Mutating a minibinder against TtuA

The binder covers a patch of beta strands and flanking loops on TtuA, an HTH-type transcriptional regulator. This surface offers nonpolar side chains, exposed backbone and scattered charges to a partner of 65 residues folded into three helices. Every structure here is computed, and every verdict on binding comes from prediction rather than measurement.

Target sequence: MSYLDNVRVFVRVVELGTLSAAGRDQRVTPAVASNRIKELERHLGVRLFNRTTRKLSPTEHGRVFYDGAVKIIEAVNEAEGAIADLSRNPKGSLRITAPLGIGRRLIASGIPEFHDKYPDIEVRVRLSDHNVDILAEGVDVAFKLGVLEDSNLRMRGILNCERVLCASPDYLAGRGVPANADALIADKHDCLLLRYPGSKEYFWTLVTADGPRKFEVAGPYDSDDGDVLTQWALEGRGIINKPLFEVKAYLREGRLVEILKDSPPAPVQLAAIYPHKRFQDPKVRLMIDFMAERCQRLIGKLLQDEPAAAASSG

Starting binder: MTLEEFLERVRRELRREVRRYRRRGADLELYKEYLLQKYQMEFFNRFDVSFRERKRLFERAMRGV

A model of the two together, with the target as the first chain:
Amino acid sequence: MSYLDNVRVFVRVVELGTLSAAGRDQRVTPAVASNRIKELERHLGVRLFNRTTRKLSPTEHGRVFYDGAVKIIEAVNEAEGAIADLSRNPKGSLRITAPLGIGRRLIASGIPEFHDKYPDIEVRVRLSDHNVDILAEGVDVAFKLGVLEDSNLRMRGILNCERVLCASPDYLAGRGVPANADALIADKHDCLLLRYPGSKEYFWTLVTADGPRKFEVAGPYDSDDGDVLTQWALEGRGIINKPLFEVKAYLREGRLVEILKDSPPAPVQLAAIYPHKRFQDPKVRLMIDFMAERCQRLIGKLLQDEPAAAASSG
Amino acid sequence: MTLEEFLERVRRELRREVRRYRRRGADLELYKEYLLQKYQMEFFNRFDVSFRERKRLFERAMRGV
């Protein structure tokens, strides 16, 4: 019993760098955490940390043991999780958020299927393309494109999503094709931006031959709904910056044309963002696992109809 | 792989890329942000830490880069 607790403390000291941080994580004092490390070292007959610094650094034995210790903890968690899945139905309420586009097409359409599998879990969905204060609004999971810095939130990465700049043939015929990224500004192209109250971001980060650069782009109108931006682009009203999977069908059909292929937008990550809790809520893990598999599968299908040379450059 | 080993790998790769990039005279801080993005997903999927803890760890690892 205490051996596994000692291993858990050891793993977190290695990962967090201090007894204080590990103690907080494991709900023990730094003194208790220190004693658990000493007990583990005594049991193994080796020192796991160097004793000459304020910051604990692992010895060679500590590094070797860490690799095994992580596997031990993972196996215990997996075994206990399998028993919990068999022994009870998860229940209660989940509050989730997602962007409007992905939310409508991938997340919300999966919610009835999730509920069929876990009928005692109520799901409350809010769709928004702007930042939601996850903690203030009591959100259990936020699905997002892009990662926002917040002090205590956790992240589960789902996919790295390539982005493209595109516009309709009619727009390009009337306004010309930008020869390079600087032409977006110099030729006053109508760049359609996702904007909402409190947003200060008027930049596209494009990966030029000289590396990434921010371009302060502009346009005659904007929206807080990314699908509105896509519709405007389809109507010939400007240039959009979108994940490839969202516009691939339009590119294939010729309704949109990719531009500035040598200076594409920086990719964005699809991720699940959630508050840190000392005891991980099974509902949260189940929702994240379900949606991660679903998004990976459905986005993969959206991308597979053509060779993905531009999408797979890495 | 330990967290320390991961951060040292990131530091080494960042140093190499930053040295090459400086010869071109581009925005160094934006380049660092761009490069760190590609490690973020791997970091969070390997290690159970918060954004605050990741920020602190990356800042410490990036000293002198």

Each variant is made from the best design so far, called the incumbent, and compared with it.

The binder with V49F+E53S is expected to bind far less avidly than the starting design. Beforehand, loop residue V49 only grazes target L16, L153 and R154, and E53 in helix 3 grazes L16. The variant cannot be placed on the target reliably, so its contacts offer no explanation.

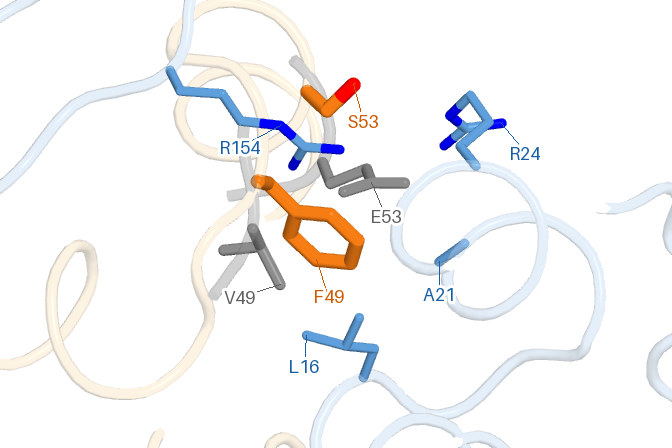
V49F+E53S near target L16, A21, R24 and R154, with old side chains gray, new ones orange and target residues blue. Only one of the repeated predictions is pictured each time, with dashes for its possible hydrogen bonds; the discussion ignores those that don't recur across predictions.

The F44M+K55R variant is a stronger predicted binder and becomes the incumbent. In helix 2, M44 keeps the phenylalanine's contact with target M155 and adds R154. In helix 3, R55 forms a salt bridge to target D150, where lysine had no lasting partner. Arginine's broad charged tip may meet the aspartate more easily, though either mutation could supply the gain.

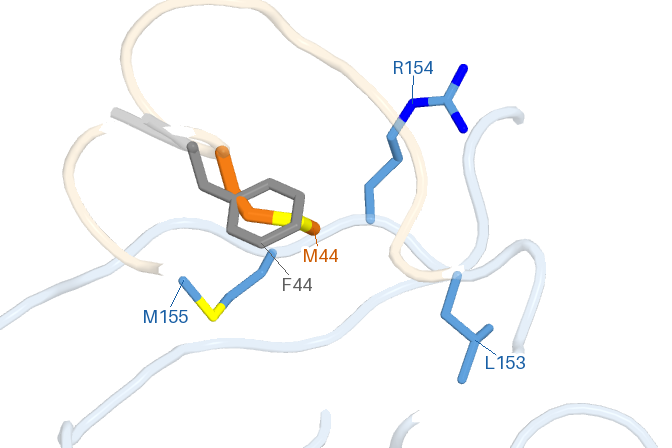
F44M beside target L153, R154 and M155.

Following E4M+Q40R, predicted binding is greatly reduced. Position 4 in helix 1 goes from marginal contact to none that persists. In helix 2, Q40 rests against target M155 and hydrogen-bonds to Q269, whereas R40 only skims them, and the binder shifts. A longer, charged side chain may fit this spot poorly.

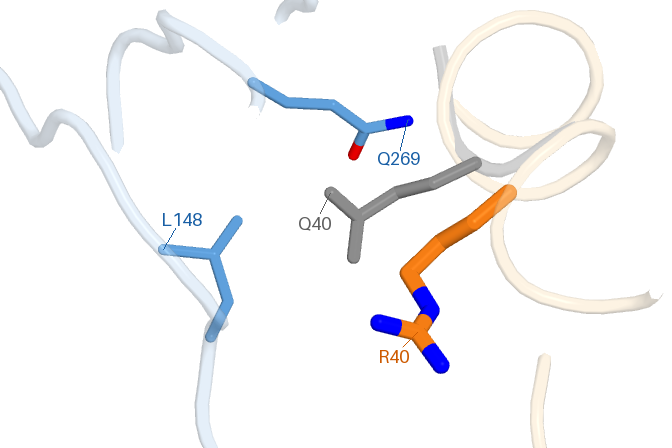
Q40R near target L148 and Q269, with the old binder laid onto the new pose.

On this prediction, E33N+M41Y would make binding much weaker. Both sit in helix 2, where E33 has no steady partner but M41 lies across target G157, I158, L159 and Q269. Replacing flexible methionine with a rigid ring is a plausible cause, but the variant has no trustworthy pose to confirm it.

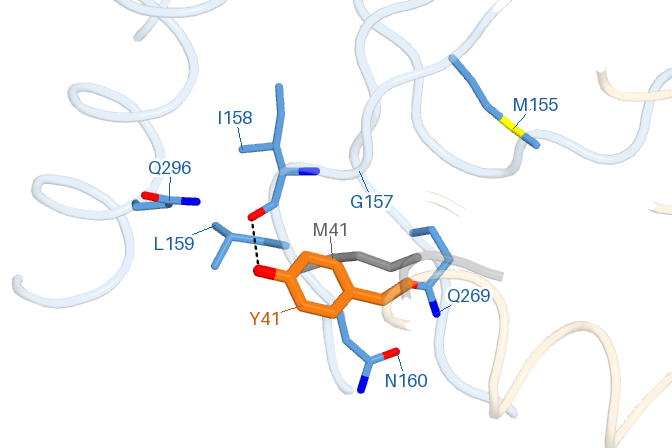
M41Y with target M155, G157, I158, L159, N160 and Q269.

The binder with F47N+D48G is predicted to bind far less avidly than the incumbent. In this binder loop, F47 nestles against target E15 and Y66, and D48 pairs with target R154. N47 merely brushes target K71, while G48 replaces the salt bridge with a backbone hydrogen bond. Losing both ring and charge probably loosens the loop's hold.

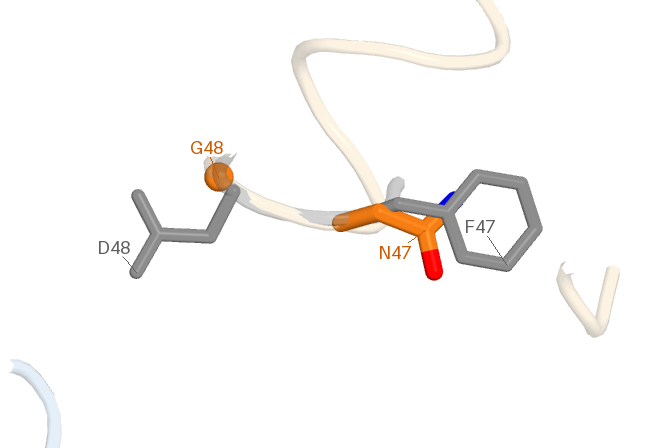
F47N+D48G, with the old binder laid onto the new pose and no target residue close enough to draw.

The M44A variant is a weaker predicted binder than the incumbent. Alanine still touches target M155 but falls short of R154, and the binder's N-terminal end loses contacts with target R63 and D67. This lone mutation suggests that position 44 benefits from more side chain than a methyl group.

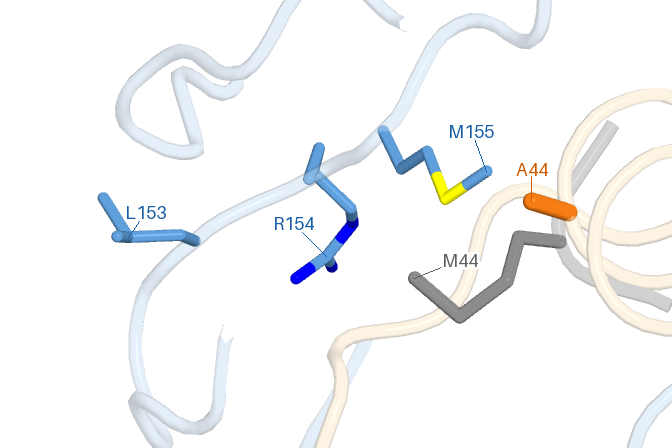
M44A beside target L153, R154 and M155.

Following K38M, computed binding is reduced. K38 in helix 2 only just reaches target Q269, and methionine finds no steady partner. That small change hardly explains the result, although elsewhere binder R24 loses its salt bridge to target D210, and binder M41 its backbone hydrogen bond to Q269.

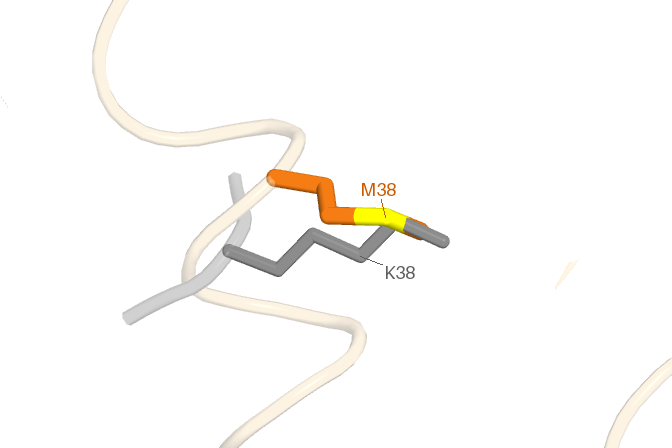
K38M, with no target residue close enough to draw.

On this prediction, L35F+R55K would make binding weaker. Position 35 in helix 2 has no lasting target contact with either side chain, while returning to lysine at 55 gives up the salt bridge to target D150. This supports a preference for arginine, though the larger F35 could also disturb the binder's own packing.

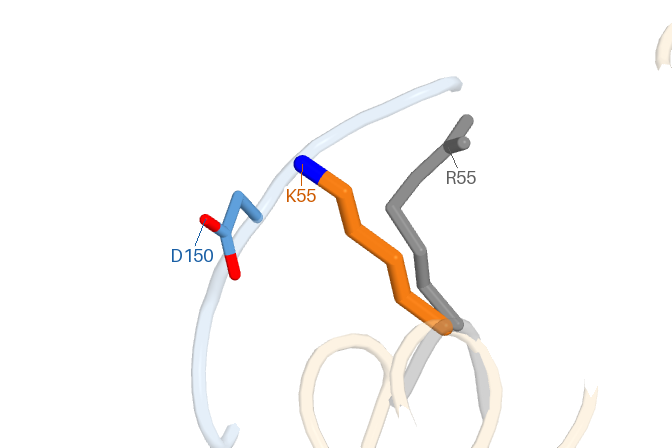
R55K near target D150, with the old binder laid onto the new pose.

The binder with L3F+F47Y is expected to bind less avidly than the incumbent. Position 3 in helix 1 stays against target E15. Y47 keeps the contacts with target R12 and E15 but loses Y66, and binder E5 loses its salt bridge to target R63. The added bulk may unsettle this edge of the interface.

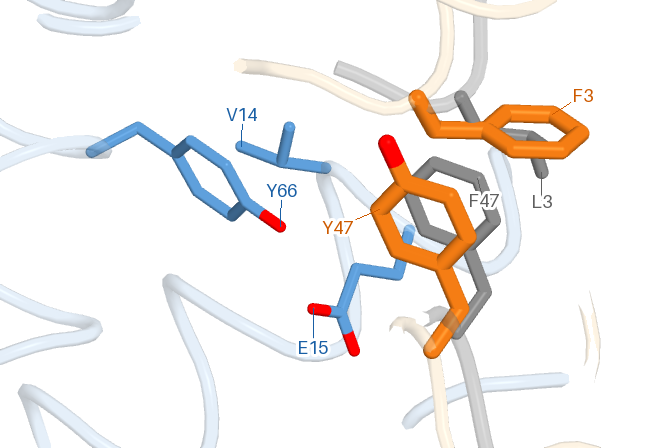
L3F+F47Y near target V14, E15 and Y66.

The N45Y+S50E variant is a much weaker predicted binder. N45 in helix 2 hydrogen-bonds to the backbone of target G157, a link tyrosine does not replace. Loop residue 50 leaves target N152 for a salt bridge with R27. The new charge pairing apparently cannot make up for the close fit of the smaller polar residues.

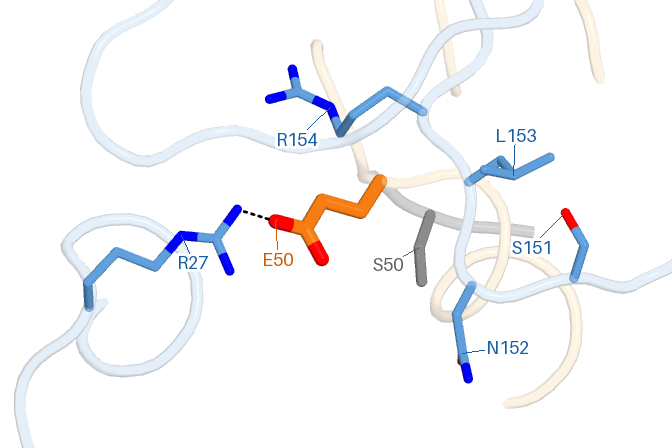
S50E with target R27, S151, N152, L153 and R154.

Following F51L, predicted binding is enhanced, and this variant becomes the incumbent. At the start of helix 3, leucine preserves packing with target L148, M155 and I273 and backbone hydrogen bonds with S151 and L153. It trades packing against target V147 and L153 for D150. The smaller nonpolar side chain may settle more comfortably here than the ring.

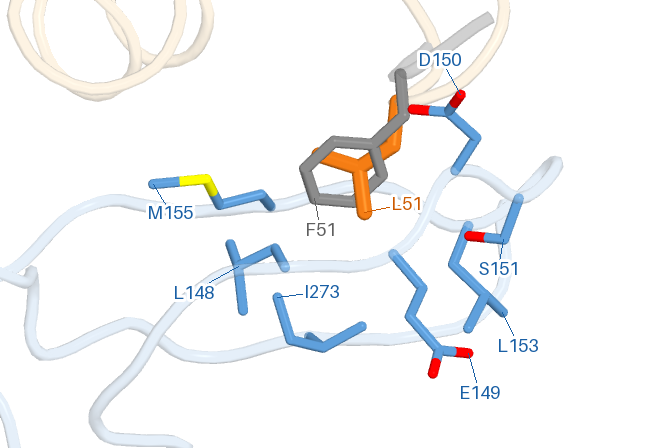
F51L among target L148, D150, S151, L153, M155 and I273.

On this prediction, Y34F+M41Y would make binding far weaker. In helix 2, F34 retains the tyrosine's contacts with target V207, P212 and A266. Y41 keeps methionine's partners and even adds a hydrogen bond to the backbone of target I158. The contacts do not explain the drop, but M41Y has now appeared in two steep losses.

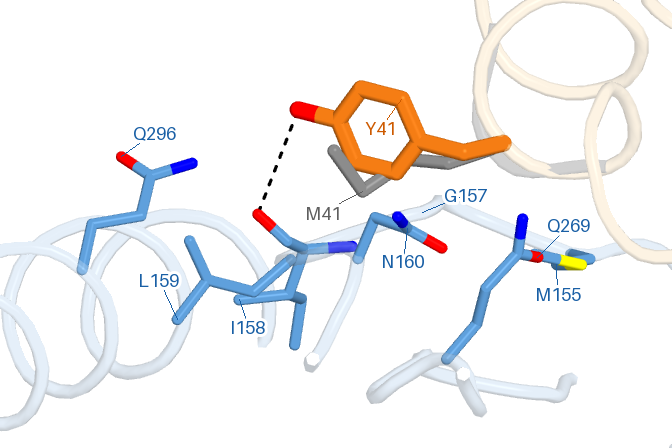
M41Y against target G157, I158, L159 and Q269.

The binder with L30V is expected to bind about as avidly as the incumbent, which stays. This helix 2 position lets go of target P212 but still leans on R213 and K214. The site seems to tolerate a shorter nonpolar side chain.

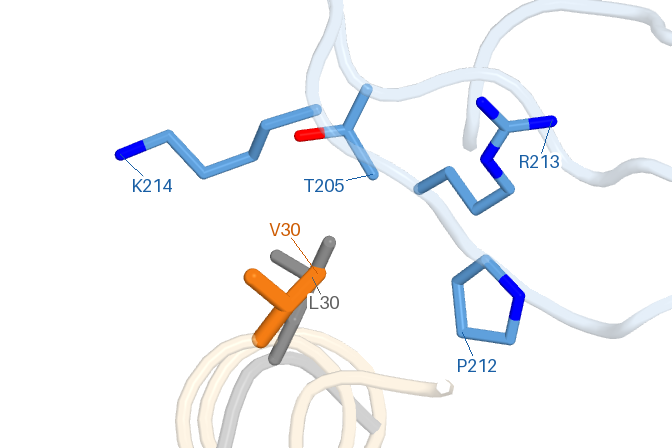
L30V near target T205, P212, R213 and K214.

The Q37N variant is essentially no different in predicted binding and is not kept. This helix 2 residue retains its backbone hydrogen bond to target Q269 and gains contact with V147. A bond made through the backbone can plausibly survive a shorter side chain.

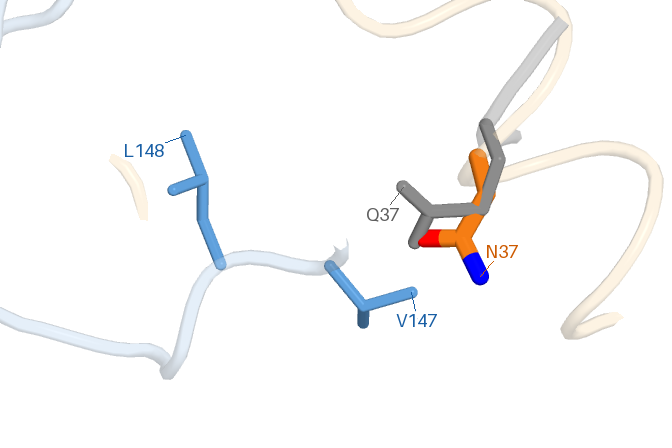
Q37N beside target V147 and L148.

Following A26L+R46L, predicted binding is enhanced, giving a new incumbent. In the loop after helix 1, L26 presses against target D210, which alanine scarcely reached. In helix 2, L46 gives up arginine's faint contact with target E15. Binder Y21 also regains a hydrogen bond to the backbone of D210. Better coverage of that target loop may help, but the two mutations cannot be separated.

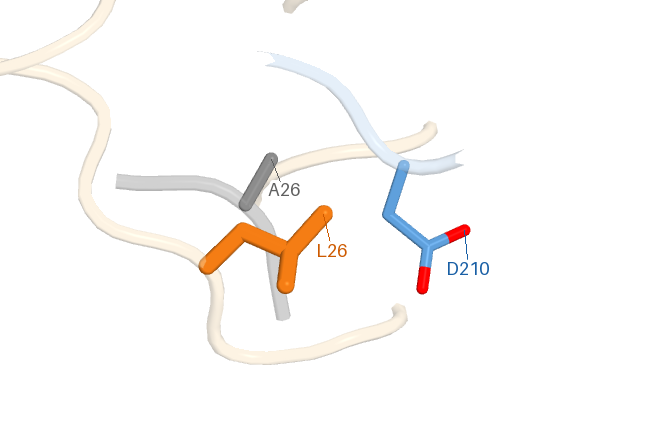
A26L beside target D210.

On this prediction, Q40M+L51V would make binding much weaker. M40 spreads over target L148, M155 and Q269 but lacks glutamine's hydrogen bond to Q269. V51 loses leucine's packing with target L148, M155 and I273, along with the backbone bond to S151. Valine is probably too short here, and the missing amide at 40 may add to the cost.

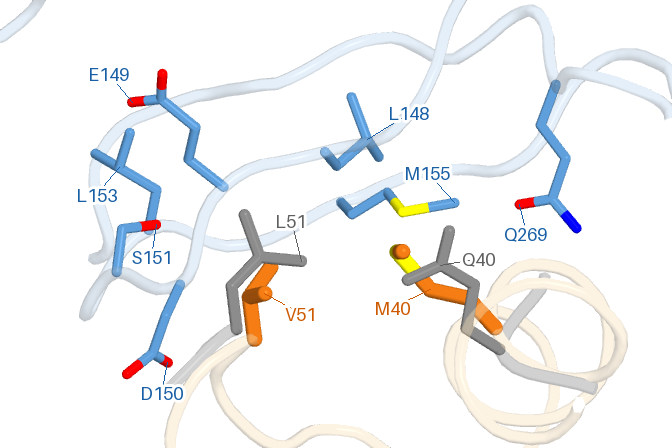
Q40M+L51V with target L148, S151, L153, M155 and Q269.

The binder with L28P+Q37N is predicted to bind less avidly than the incumbent. Position 28 has no steady target contact before or after, and N37 again adds target V147 while keeping its backbone bond. Binder Q40 loses its hydrogen bond to target Q269. Since Q37N alone was neutral on an earlier incumbent, suspicion falls on proline, which may distort helix 2.

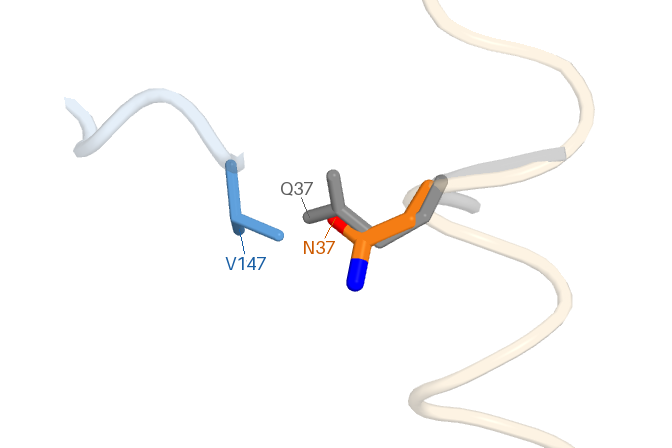
Q37N near target V147, with the old binder laid onto the new pose.

The best design overall carries A26L+F44M+R46L+F51L+K55R. It is predicted to bind far more strongly than the starting design, and its interface is modelled with confidence.

Final binder: MTLEEFLERVRRELRREVRRYRRRGLDLELYKEYLLQKYQMEFMNLFDVSLRERRRLFERAMRGV

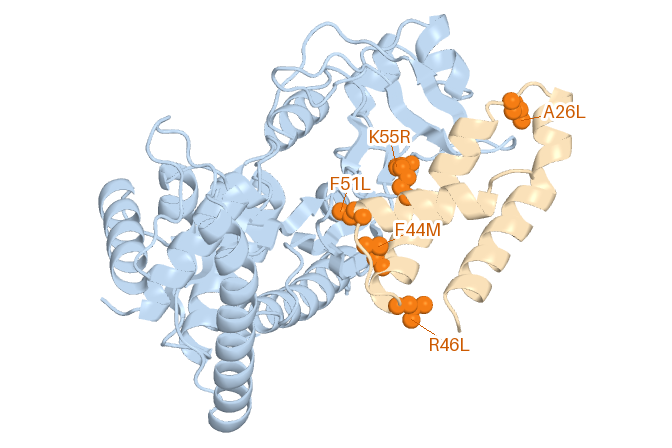
The whole final complex, with the target pale blue, the binder pale orange and the side chains of A26L+F44M+R46L+F51L+K55R as orange spheres.

The predictions favor medium-sized nonpolar side chains around target M155. The clearest case is binder position 51, where leucine contacts target L148, M155 and I273 and outperforms phenylalanine. Methionine is preferred to alanine at binder position 44, and binder M41 lies along the target strand bearing G157 and L159.

Around this center, the favored design uses amides for hydrogen bonds, from binder Q40 to target Q269 and from binder N45 to the backbone of target G157. It matches charges too, with binder D48 facing target R154 and binder R54 and R55 facing target D150. Binder R20, Y21, R24 and L26 gather around target D210, while binder L30, Y31 and Y34 cover target P212. Binder positions 30 and 37 tolerate slightly shorter side chains.

The predictions argue against alanine at binder position 44 and methionine at 38. With less certainty, because these mutations came in pairs, they also discourage tyrosine at 41 or 45, valine at 51, proline at 28, replacing Q40, and remodelling the binder loop from 47 to 50.